The target is a DUF4263 domain-containing protein from Rhizobium.

Target sequence: MERHVRTMLKLREIDRNFKRRSFNDGVYSATFPFVELANDKPVKILKPIYLGQDDPSRILDHGNKWLFTVNRLKQLLPRDIVFAVEGPTGQSSRRRAFQEAIDQFRASDIQVVDATREHELLEAVRS

Starting binder sequence: SLREEVDRVARELEAEFGVSFEASKMLFRLALERMAREHNGPSEEISELAQAYVRKLLKEDSDDD

Modelled complex:
Amino acid sequence: MERHVRTMLKLREIDRNFKRRSFNDGVYSATFPFVELANDKPVKILKPIYLGQDDPSRILDHGNKWLFTVNRLKQLLPRDIVFAVEGPTGQSSRRRAFQEAIDQFRASDIQVVDATREHELLEAVRS
Amino acid sequence: SLREEVDRVARELEAEFGVSFEASKMLFRLALERMAREHNGPSEEISELAQAYVRKLLKEDSDDD
């Protein structure tokens, strides 16, 4: 997913606004592929997340990893965090798991947009 | 038709790069819009430019995943 989001940003000529950055609290670390900087300080994170795994448990596990990561590193991260998600096609149990993950992200003040919808991505990165 | 061409190209990009059908359609439409603004010519030439450009960008990032 990171590749098509980067390609979209390049097609709109805004990819230079975002850098890859790592955050570390002394025990836990994670790298985010799209971090917007203002005066060398992180002000926005755009994280592409694929939630179309074949199994509802795998969808929830992957979502929970990134939810944990954001909550663990929260004091280091900018307030403005956007997850650009791509969900499953078909089966209702996978779609229920996807929606549950989305609801959990939003309950933690993470903005969620559809990674296949250009206007949602652009609004999120410009807000 | 334009819709049929977008769908056909998106299926090709999906097969070549593993980018989902919906994401591939979004990328090709954006490339079409950009080529149409930057170039004058028949729609077939604009499409060829857009296909080449989106493939170029996807190849540049193929090793980052």

Every structure and outcome described here comes from computation, and no affinity has been measured.

## Trial 1: V19E/L30T

In comparison to the parent sequence, the binder carrying V19E/L30T shows a large loss of predicted affinity. In the parent, V19 sits in a loop against target H4, and L30, on the binder's second helix, lies against target M8, L11 and E118. The variant cannot be placed on the target with confidence, so its contacts are unknown. Both replacements put polar groups where nonpolar ones met the target, which may explain the loss, but their effects cannot be separated.

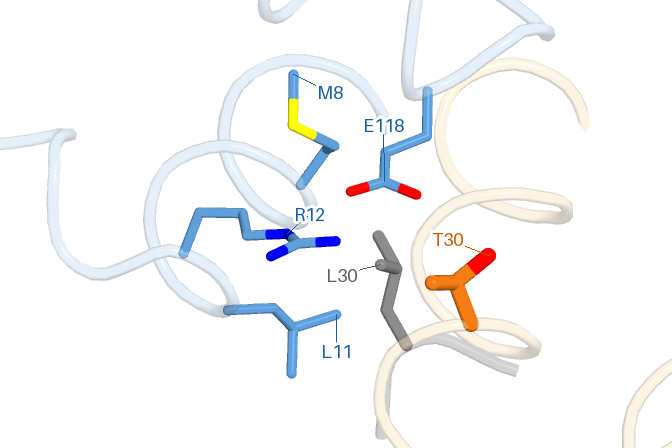
L30T laid onto the parent's pose near target M8, L11, R12 and E118, with the old side chain gray, the new one orange and target residues blue. Only one of the repeated predictions is pictured each time, with dashes for its possible hydrogen bonds; a bond that most other predictions lack is treated as absent in the text.

## Trial 2: E22D/L57Y

The binder is changed by E22D/L57Y, and what follows for predicted binding is severe impairment. E22, on the second helix, rests on target T116, while L57, on the third, fits against target T7, K10 and L11. Again no reliable binding arrangement emerges. Tyrosine may be too bulky for the space leucine fills, although the shorter side chain at 22 could also contribute.

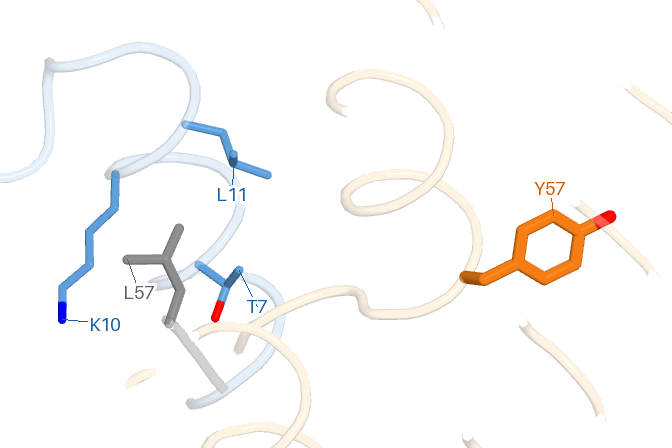
L57Y overlaid on the parent's pose, with target T7, K10 and L11.

## Trial 3: D61F

Taken on its own, D61F appears to favor binding in the model. On the third helix, D61 touches target R3 and R6, and phenylalanine extends that reach to T7 and K10. Arginine and lysine have long hydrocarbon stems beneath their charged tips, and covering these with a ring plausibly explains the gain.

Elsewhere, binder F17 settles against target R3 and binder D64 approaches the like-charged target E2. Binder L27 leaves target L11, and the salt bridges from binder R34 and E60 to target E13 and K10, respectively, disappear. D61F nevertheless comes out ahead and joins the parent sequence.

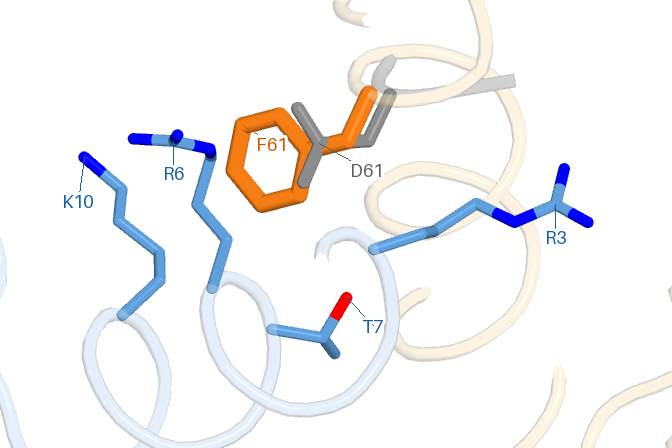
D61F beside target R3, R6, T7 and K10.

## Trial 4: L30I/R34I

In silico, the L30I/R34I variant's affinity improves over the parent sequence. Both positions lie on the second helix. I30 keeps leucine's contacts with target L11 and E118 and adds R12, while position 34 moves from target E13 to L11. Binder E33 forms a salt bridge with target R12, though binder R37 also nears that positive charge and F61 stops packing against target R3. Better nonpolar cover for target L11 is a reasonable explanation, but neither replacement can be credited alone. Both are carried forward.

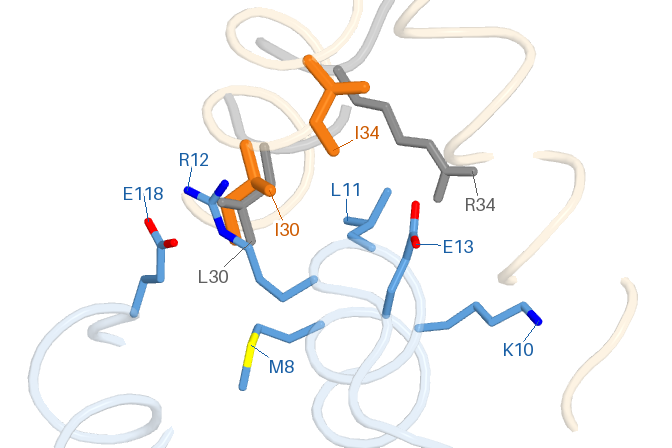
L30I/R34I with target M8, K10, L11, R12, E13 and E118.

## Trial 5: L27M/F61Q

Relative to the parent sequence, the binder carrying L27M/F61Q shows a loss of predicted affinity. On the second helix, L27 meets target H4, T7 and M8, whereas methionine misses M8. Q61 hydrogen-bonds to target T7 and the R3 backbone and lies against R3 and R6, but gives up the ring's packing on T7 and K10. Binder L58 also loses target T7. The polar contacts seem not to repay the lost packing, and the parent stays unchanged.

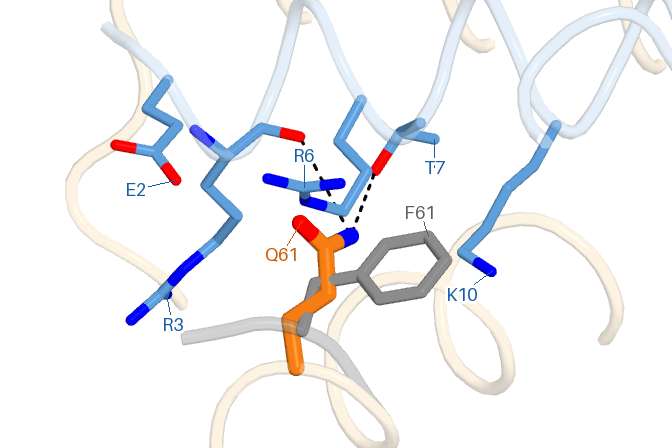
F61Q among target E2, R3, R6, T7 and K10.

## Trial 6: S20A

The binder is changed by S20A, and predicted binding is impaired. S20, in the loop before the second helix, hydrogen-bonds to E86 on a target strand. Alanine lacks the hydroxyl and only grazes E86. With no other contact changing, this small polar link appears worth keeping.

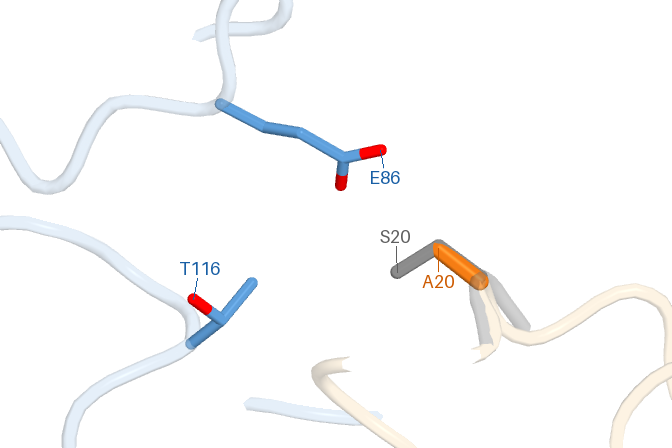
S20A near target E86 and T116.

## Trial 7: M26Y/F61D

Taken as a pair, M26Y/F61D appears to strongly disfavor binding in the model. M26 reaches from the second helix to target M8, T116, R117, E118 and L121. Tyrosine adds a hydrogen bond to the target A115 backbone but loses R117 and L121, and binder E22 comes away from target T116.

D61 trades the ring's packing on target T7 and K10 for a hydrogen bond to T7 and salt bridges with R6 and K10. Binder E60 also pairs with target K10. Attractive as these links look, exposed charges are already well served by water, and the variant probably loses more in close packing than it gains.

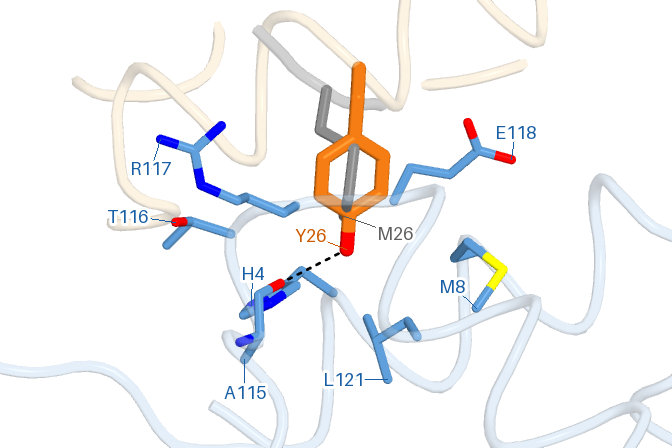
M26Y with target H4, M8, A115, T116, R117, E118 and L121.

## Trial 8: R3E/S62Q

In silico, the R3E/S62Q variant's affinity improves over the parent sequence. Binder position 3, on the first helix, has no lasting target contact in either form, and position 62, on the third, only brushes target R3 before and after. Their own contacts therefore do not explain the gain. It may be indirect: binder D64 now lies against target R6 and forms a salt bridge with it, while binder D65 moves away from the like-charged target E2. Both replacements enter the parent sequence, with their individual shares unknown.

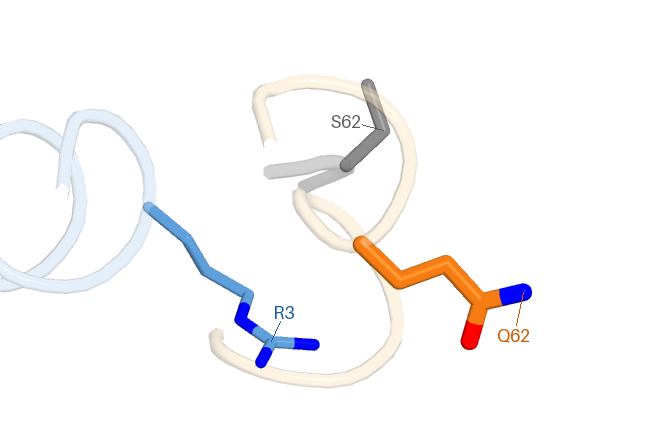
S62Q beside target R3.

## Trial 9: L27M

Compared with the parent sequence, the binder carrying L27M shows a loss of predicted affinity. As in trial 5, methionine keeps target H4 and T7 but loses M8, and binder L58 leaves target T7. Binder D65 also drifts toward target E2. Branched leucine seems to fit this helical surface better than flexible methionine. Since L27M is costly alone, the result of trial 5 cannot simply be charged to F61Q.

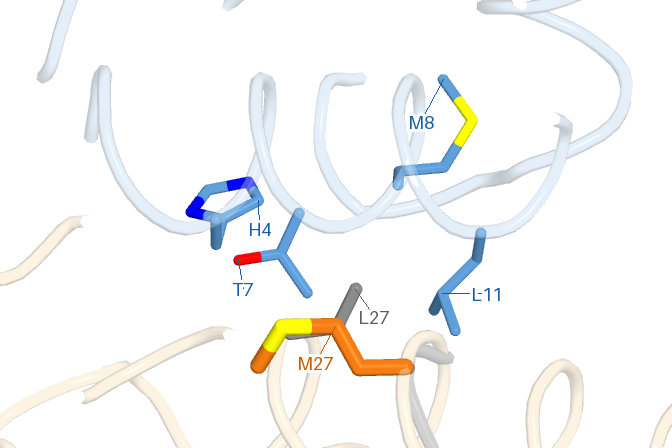
L27M against target H4, T7, M8 and L11.

## Trial 10: D65N

The binder is changed by D65N, and the computed result is impaired binding. D65, the binder's last residue, hydrogen-bonds to the backbone of target M1, E2 and R3, and both rests on and forms a salt bridge with R3. Asparagine retains only a glancing touch on R3, and binder D64 withdraws from target E2 and stops packing on R6. The start of a helix exposes backbone NH groups that welcome a carboxylate, which may be why a neutral amide of similar size falls short.

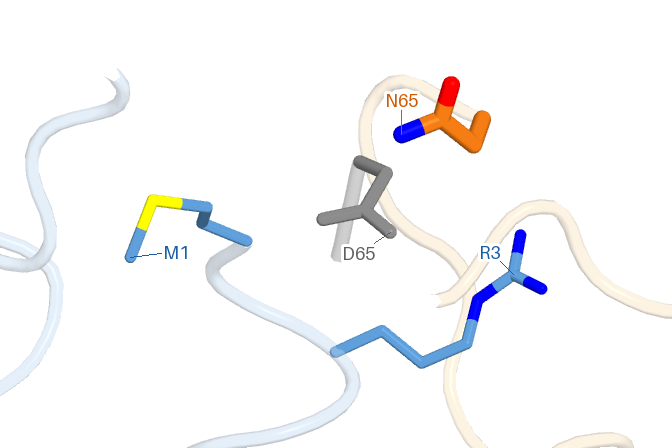
D65N with target M1 and R3, the old binder laid onto the new pose.

## Trial 11: M26F/F61P

Taken together, M26F/F61P appears to strongly disfavor binding in the model. F26 touches the same target residues as methionine. P61, however, abandons target R6 and T7 and scarcely reaches K10. Binder D64 loses its packing on target R6, while binder E60 gains a salt bridge with target K10. Proline removes the aromatic surface and tends to disrupt helices, making it the likelier cause, but F26 is not shown to be harmless.

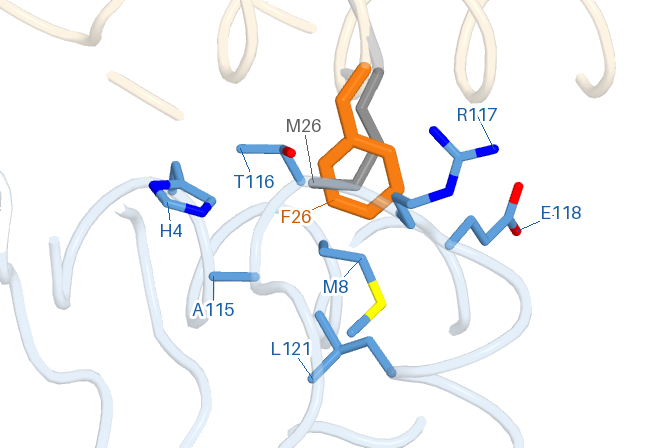
M26F with target H4, M8, A115, T116, R117, E118 and L121.

## Trial 12: F61D

In silico, the F61D variant's affinity declines relative to the parent sequence. Aspartate touches only target R3, leaving R6, T7 and K10 without the ring, and binder D64 stops packing on target R6. Renewed contacts of binder L27 with target L11 and binder E60 with target K10 do not compensate. This reversal of trial 3 supports the inference that nonpolar cover matters more here than complementary charge.

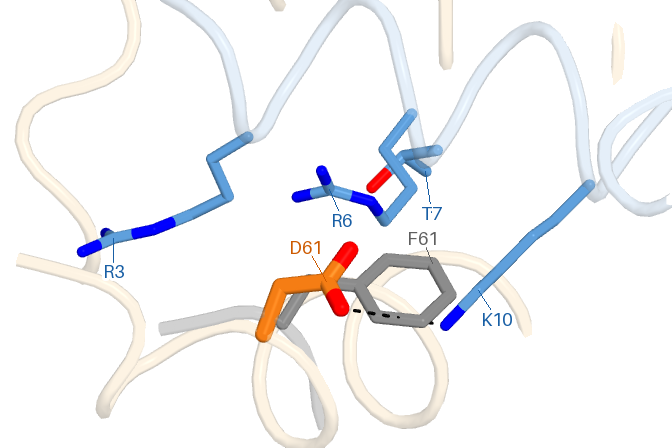
F61D beside target R3, R6, T7 and K10.

## Trial 13: M26H/D64H

In comparison to the parent sequence, the binder carrying M26H/D64H shows a large loss of predicted affinity, and its placement on the target is uncertain. Histidine puts a polar ring where methionine reached target M8 and L121. At the end of the third helix, it removes the acid that lay against target E2, R3 and R6 and paired with R6. Either change could be responsible.

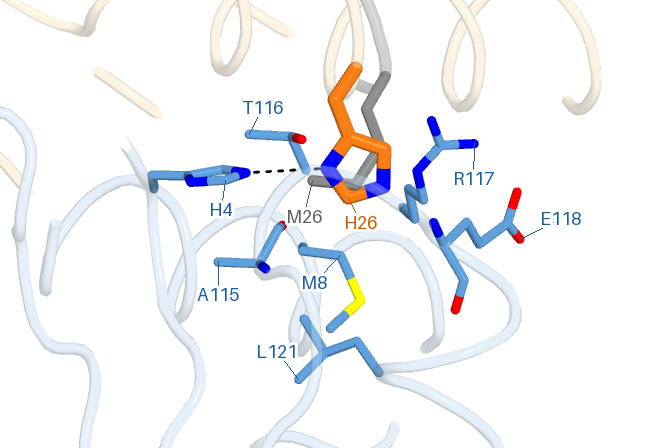
M26H with target H4, M8, A115, T116, R117, E118 and L121.

## Trial 14: E33S/L58R

The binder is changed by E33S/L58R, and predicted binding is severely impaired. In the parent, E33 on the second helix forms a salt bridge with target R12, and L58 on the third lies against target R3 and T7. No trustworthy complex is obtained for the variant. Serine cannot supply that salt bridge, and arginine would bring positive charge toward target R3, so both are plausible causes.

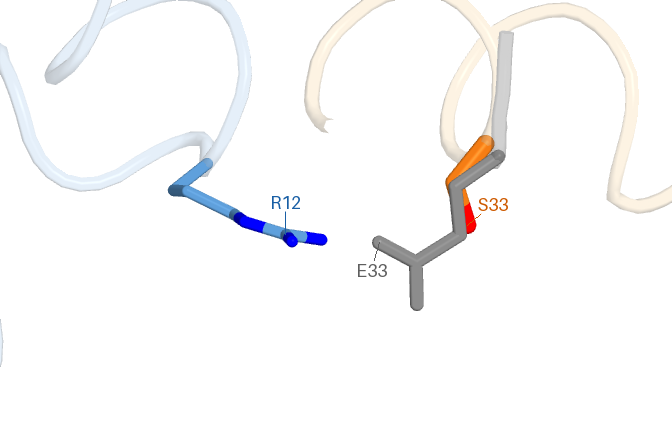
E33S superimposed on the parent's pose, beside target R12.

## Trial 15: E22K/F61I

Taken as a pair, E22K/F61I appears to disfavor binding in the model. K22 still rests on target T116. I61 keeps target R6, T7 and K10 and adds packing and a backbone hydrogen bond with R3. However, binder D64 loses its packing and salt bridge with target R6, and binder D65 nears target E2. The replaced residues' own contacts do not explain the decline, which may stem from this disturbance of the binder's tail.

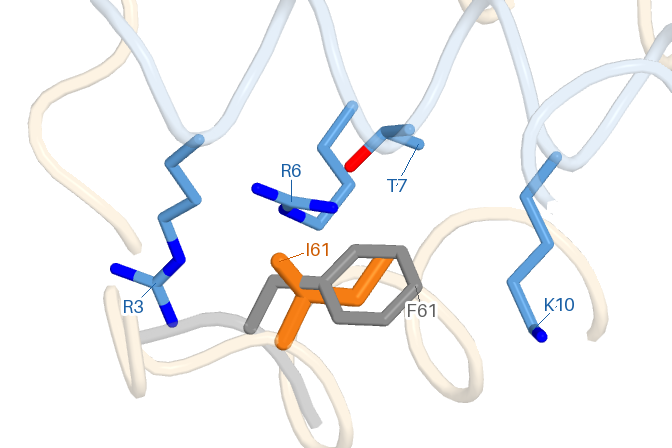
F61I among target R3, R6, T7 and K10.

## Trial 16: E22D

In silico, the E22D variant's affinity is on par with the parent sequence, which is retained. Aspartate rests on target T116 as glutamate does, so the shorter acid seems sufficient. Although the parent has changed since trial 2, this points toward L57Y as the main source of that loss.

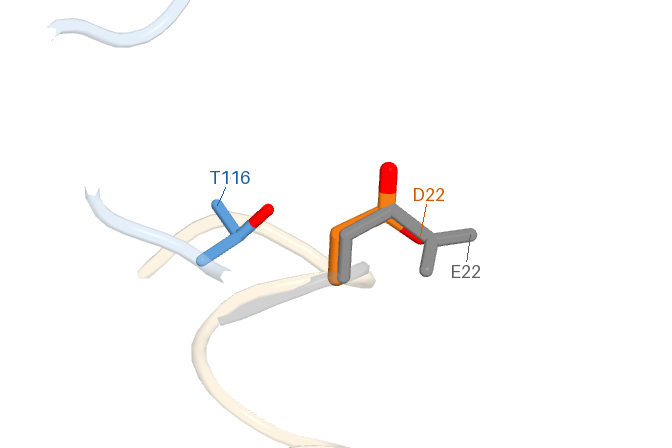
E22D against target T116.

## Trial 17: E22D/D65E

Relative to the parent sequence, the binder carrying E22D/D65E shows a loss of predicted affinity. D22 keeps target T116 and made no difference alone, which implicates D65E. Glutamate loses the backbone hydrogen bonds to target M1, E2 and R3 and the salt bridge with R3, and sits near the negative E2 instead. Read alongside D65N, this suggests that the site needs both aspartate's charge and its short reach.

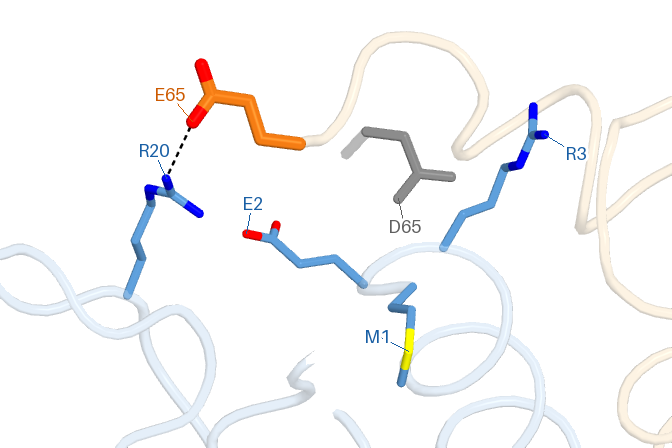
D65E with target M1, E2, R3 and R20.

## Trial 18: E33R

The binder is changed by E33R, and what follows for predicted binding is impairment. E33 pairs with target R12 while lying near the like-charged target E118. Arginine reverses this, pairing with E118 and facing the positive R12. Binder I30 also loses its contact with target R12, and binder R37 is no longer near it. The two salt bridges appear unequal, perhaps because the original helps hold R12 against I30.

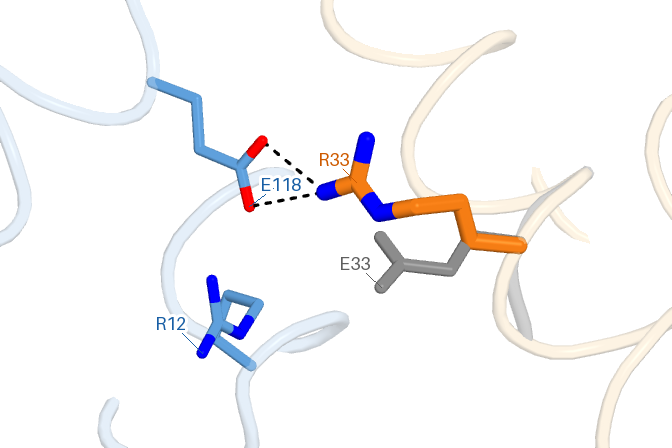
E33R with target R12 and E118.

## Trial 19: V19R

Taken on its own, V19R appears to be binding-neutral in the model. The loop residue leaves target H4 and lies against target Y50, while binder L58 shifts from target T7 to H4. The exchanges seem to balance, and the parent keeps valine.

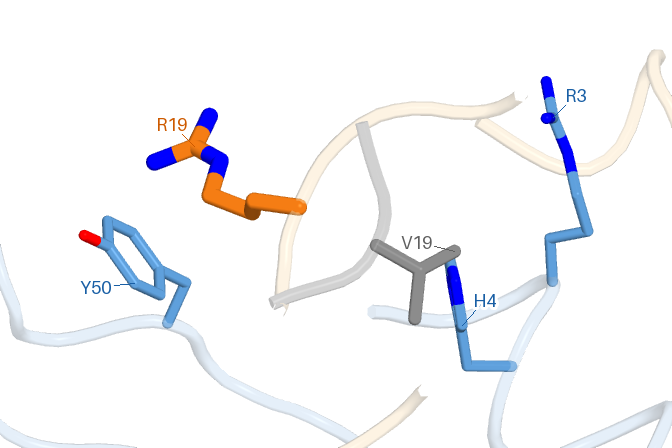
V19R near target R3, H4 and Y50.

## What the target wants from a binder

The best design is the parent sequence established in trial 8. It carries R3E/L30I/R34I/D61F/S62Q, has a confidently modelled interface, and is predicted to bind far better than the starting binder.

Final binder sequence: SLEEEVDRVARELEAEFGVSFEASKMLFRIALEIMAREHNGPSEEISELAQAYVRKLLKEFQDDD

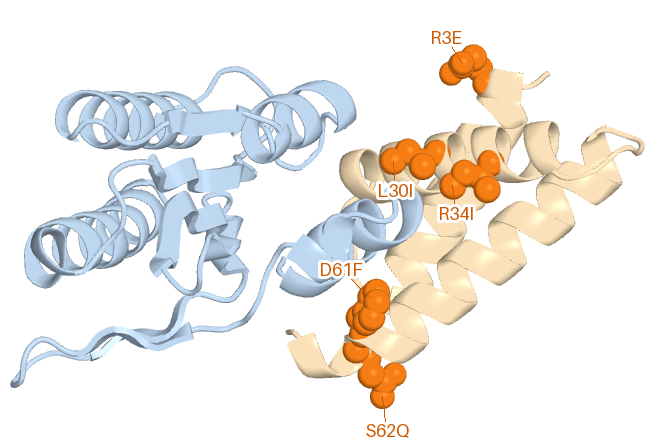
The final complex, with the target pale blue, the binder pale orange and side chains that differ from the start shown as orange spheres.

The predictions favor a nonpolar face laid along the target's N-terminal helix. Binder L27 meets target H4, T7 and M8, while I30, I34, Y53 and L57 gather around target L11 and L58 lies against target R3 and T7. Phenylalanine at 61, covering target R6, T7 and K10, has the clearest individual support. Binder M26 spans target M8 and the stretch from T116 to L121. Every ring tried there accompanies a large predicted loss, though always with a second replacement.

Around this face, the predictions favor specific polar partners: a hydroxyl at binder position 20 for target E86, an acid at 33 for target R12, and aspartate at 65 for target R3 and the neighboring backbone. The salt bridge from binder D64 to target R6 may also help. Position 19 tolerates arginine, and position 22 accepts either acid.

The predictions argue against methionine at 27, alanine at 20, reversed charge at 33, aspartate at 61, and a longer or neutral substitute at 65. Paired replacements also caution against bulk at 57 and positive charge at 58. Above all, new hydrogen bonds and salt bridges should not be assumed to make up for lost packing on this target.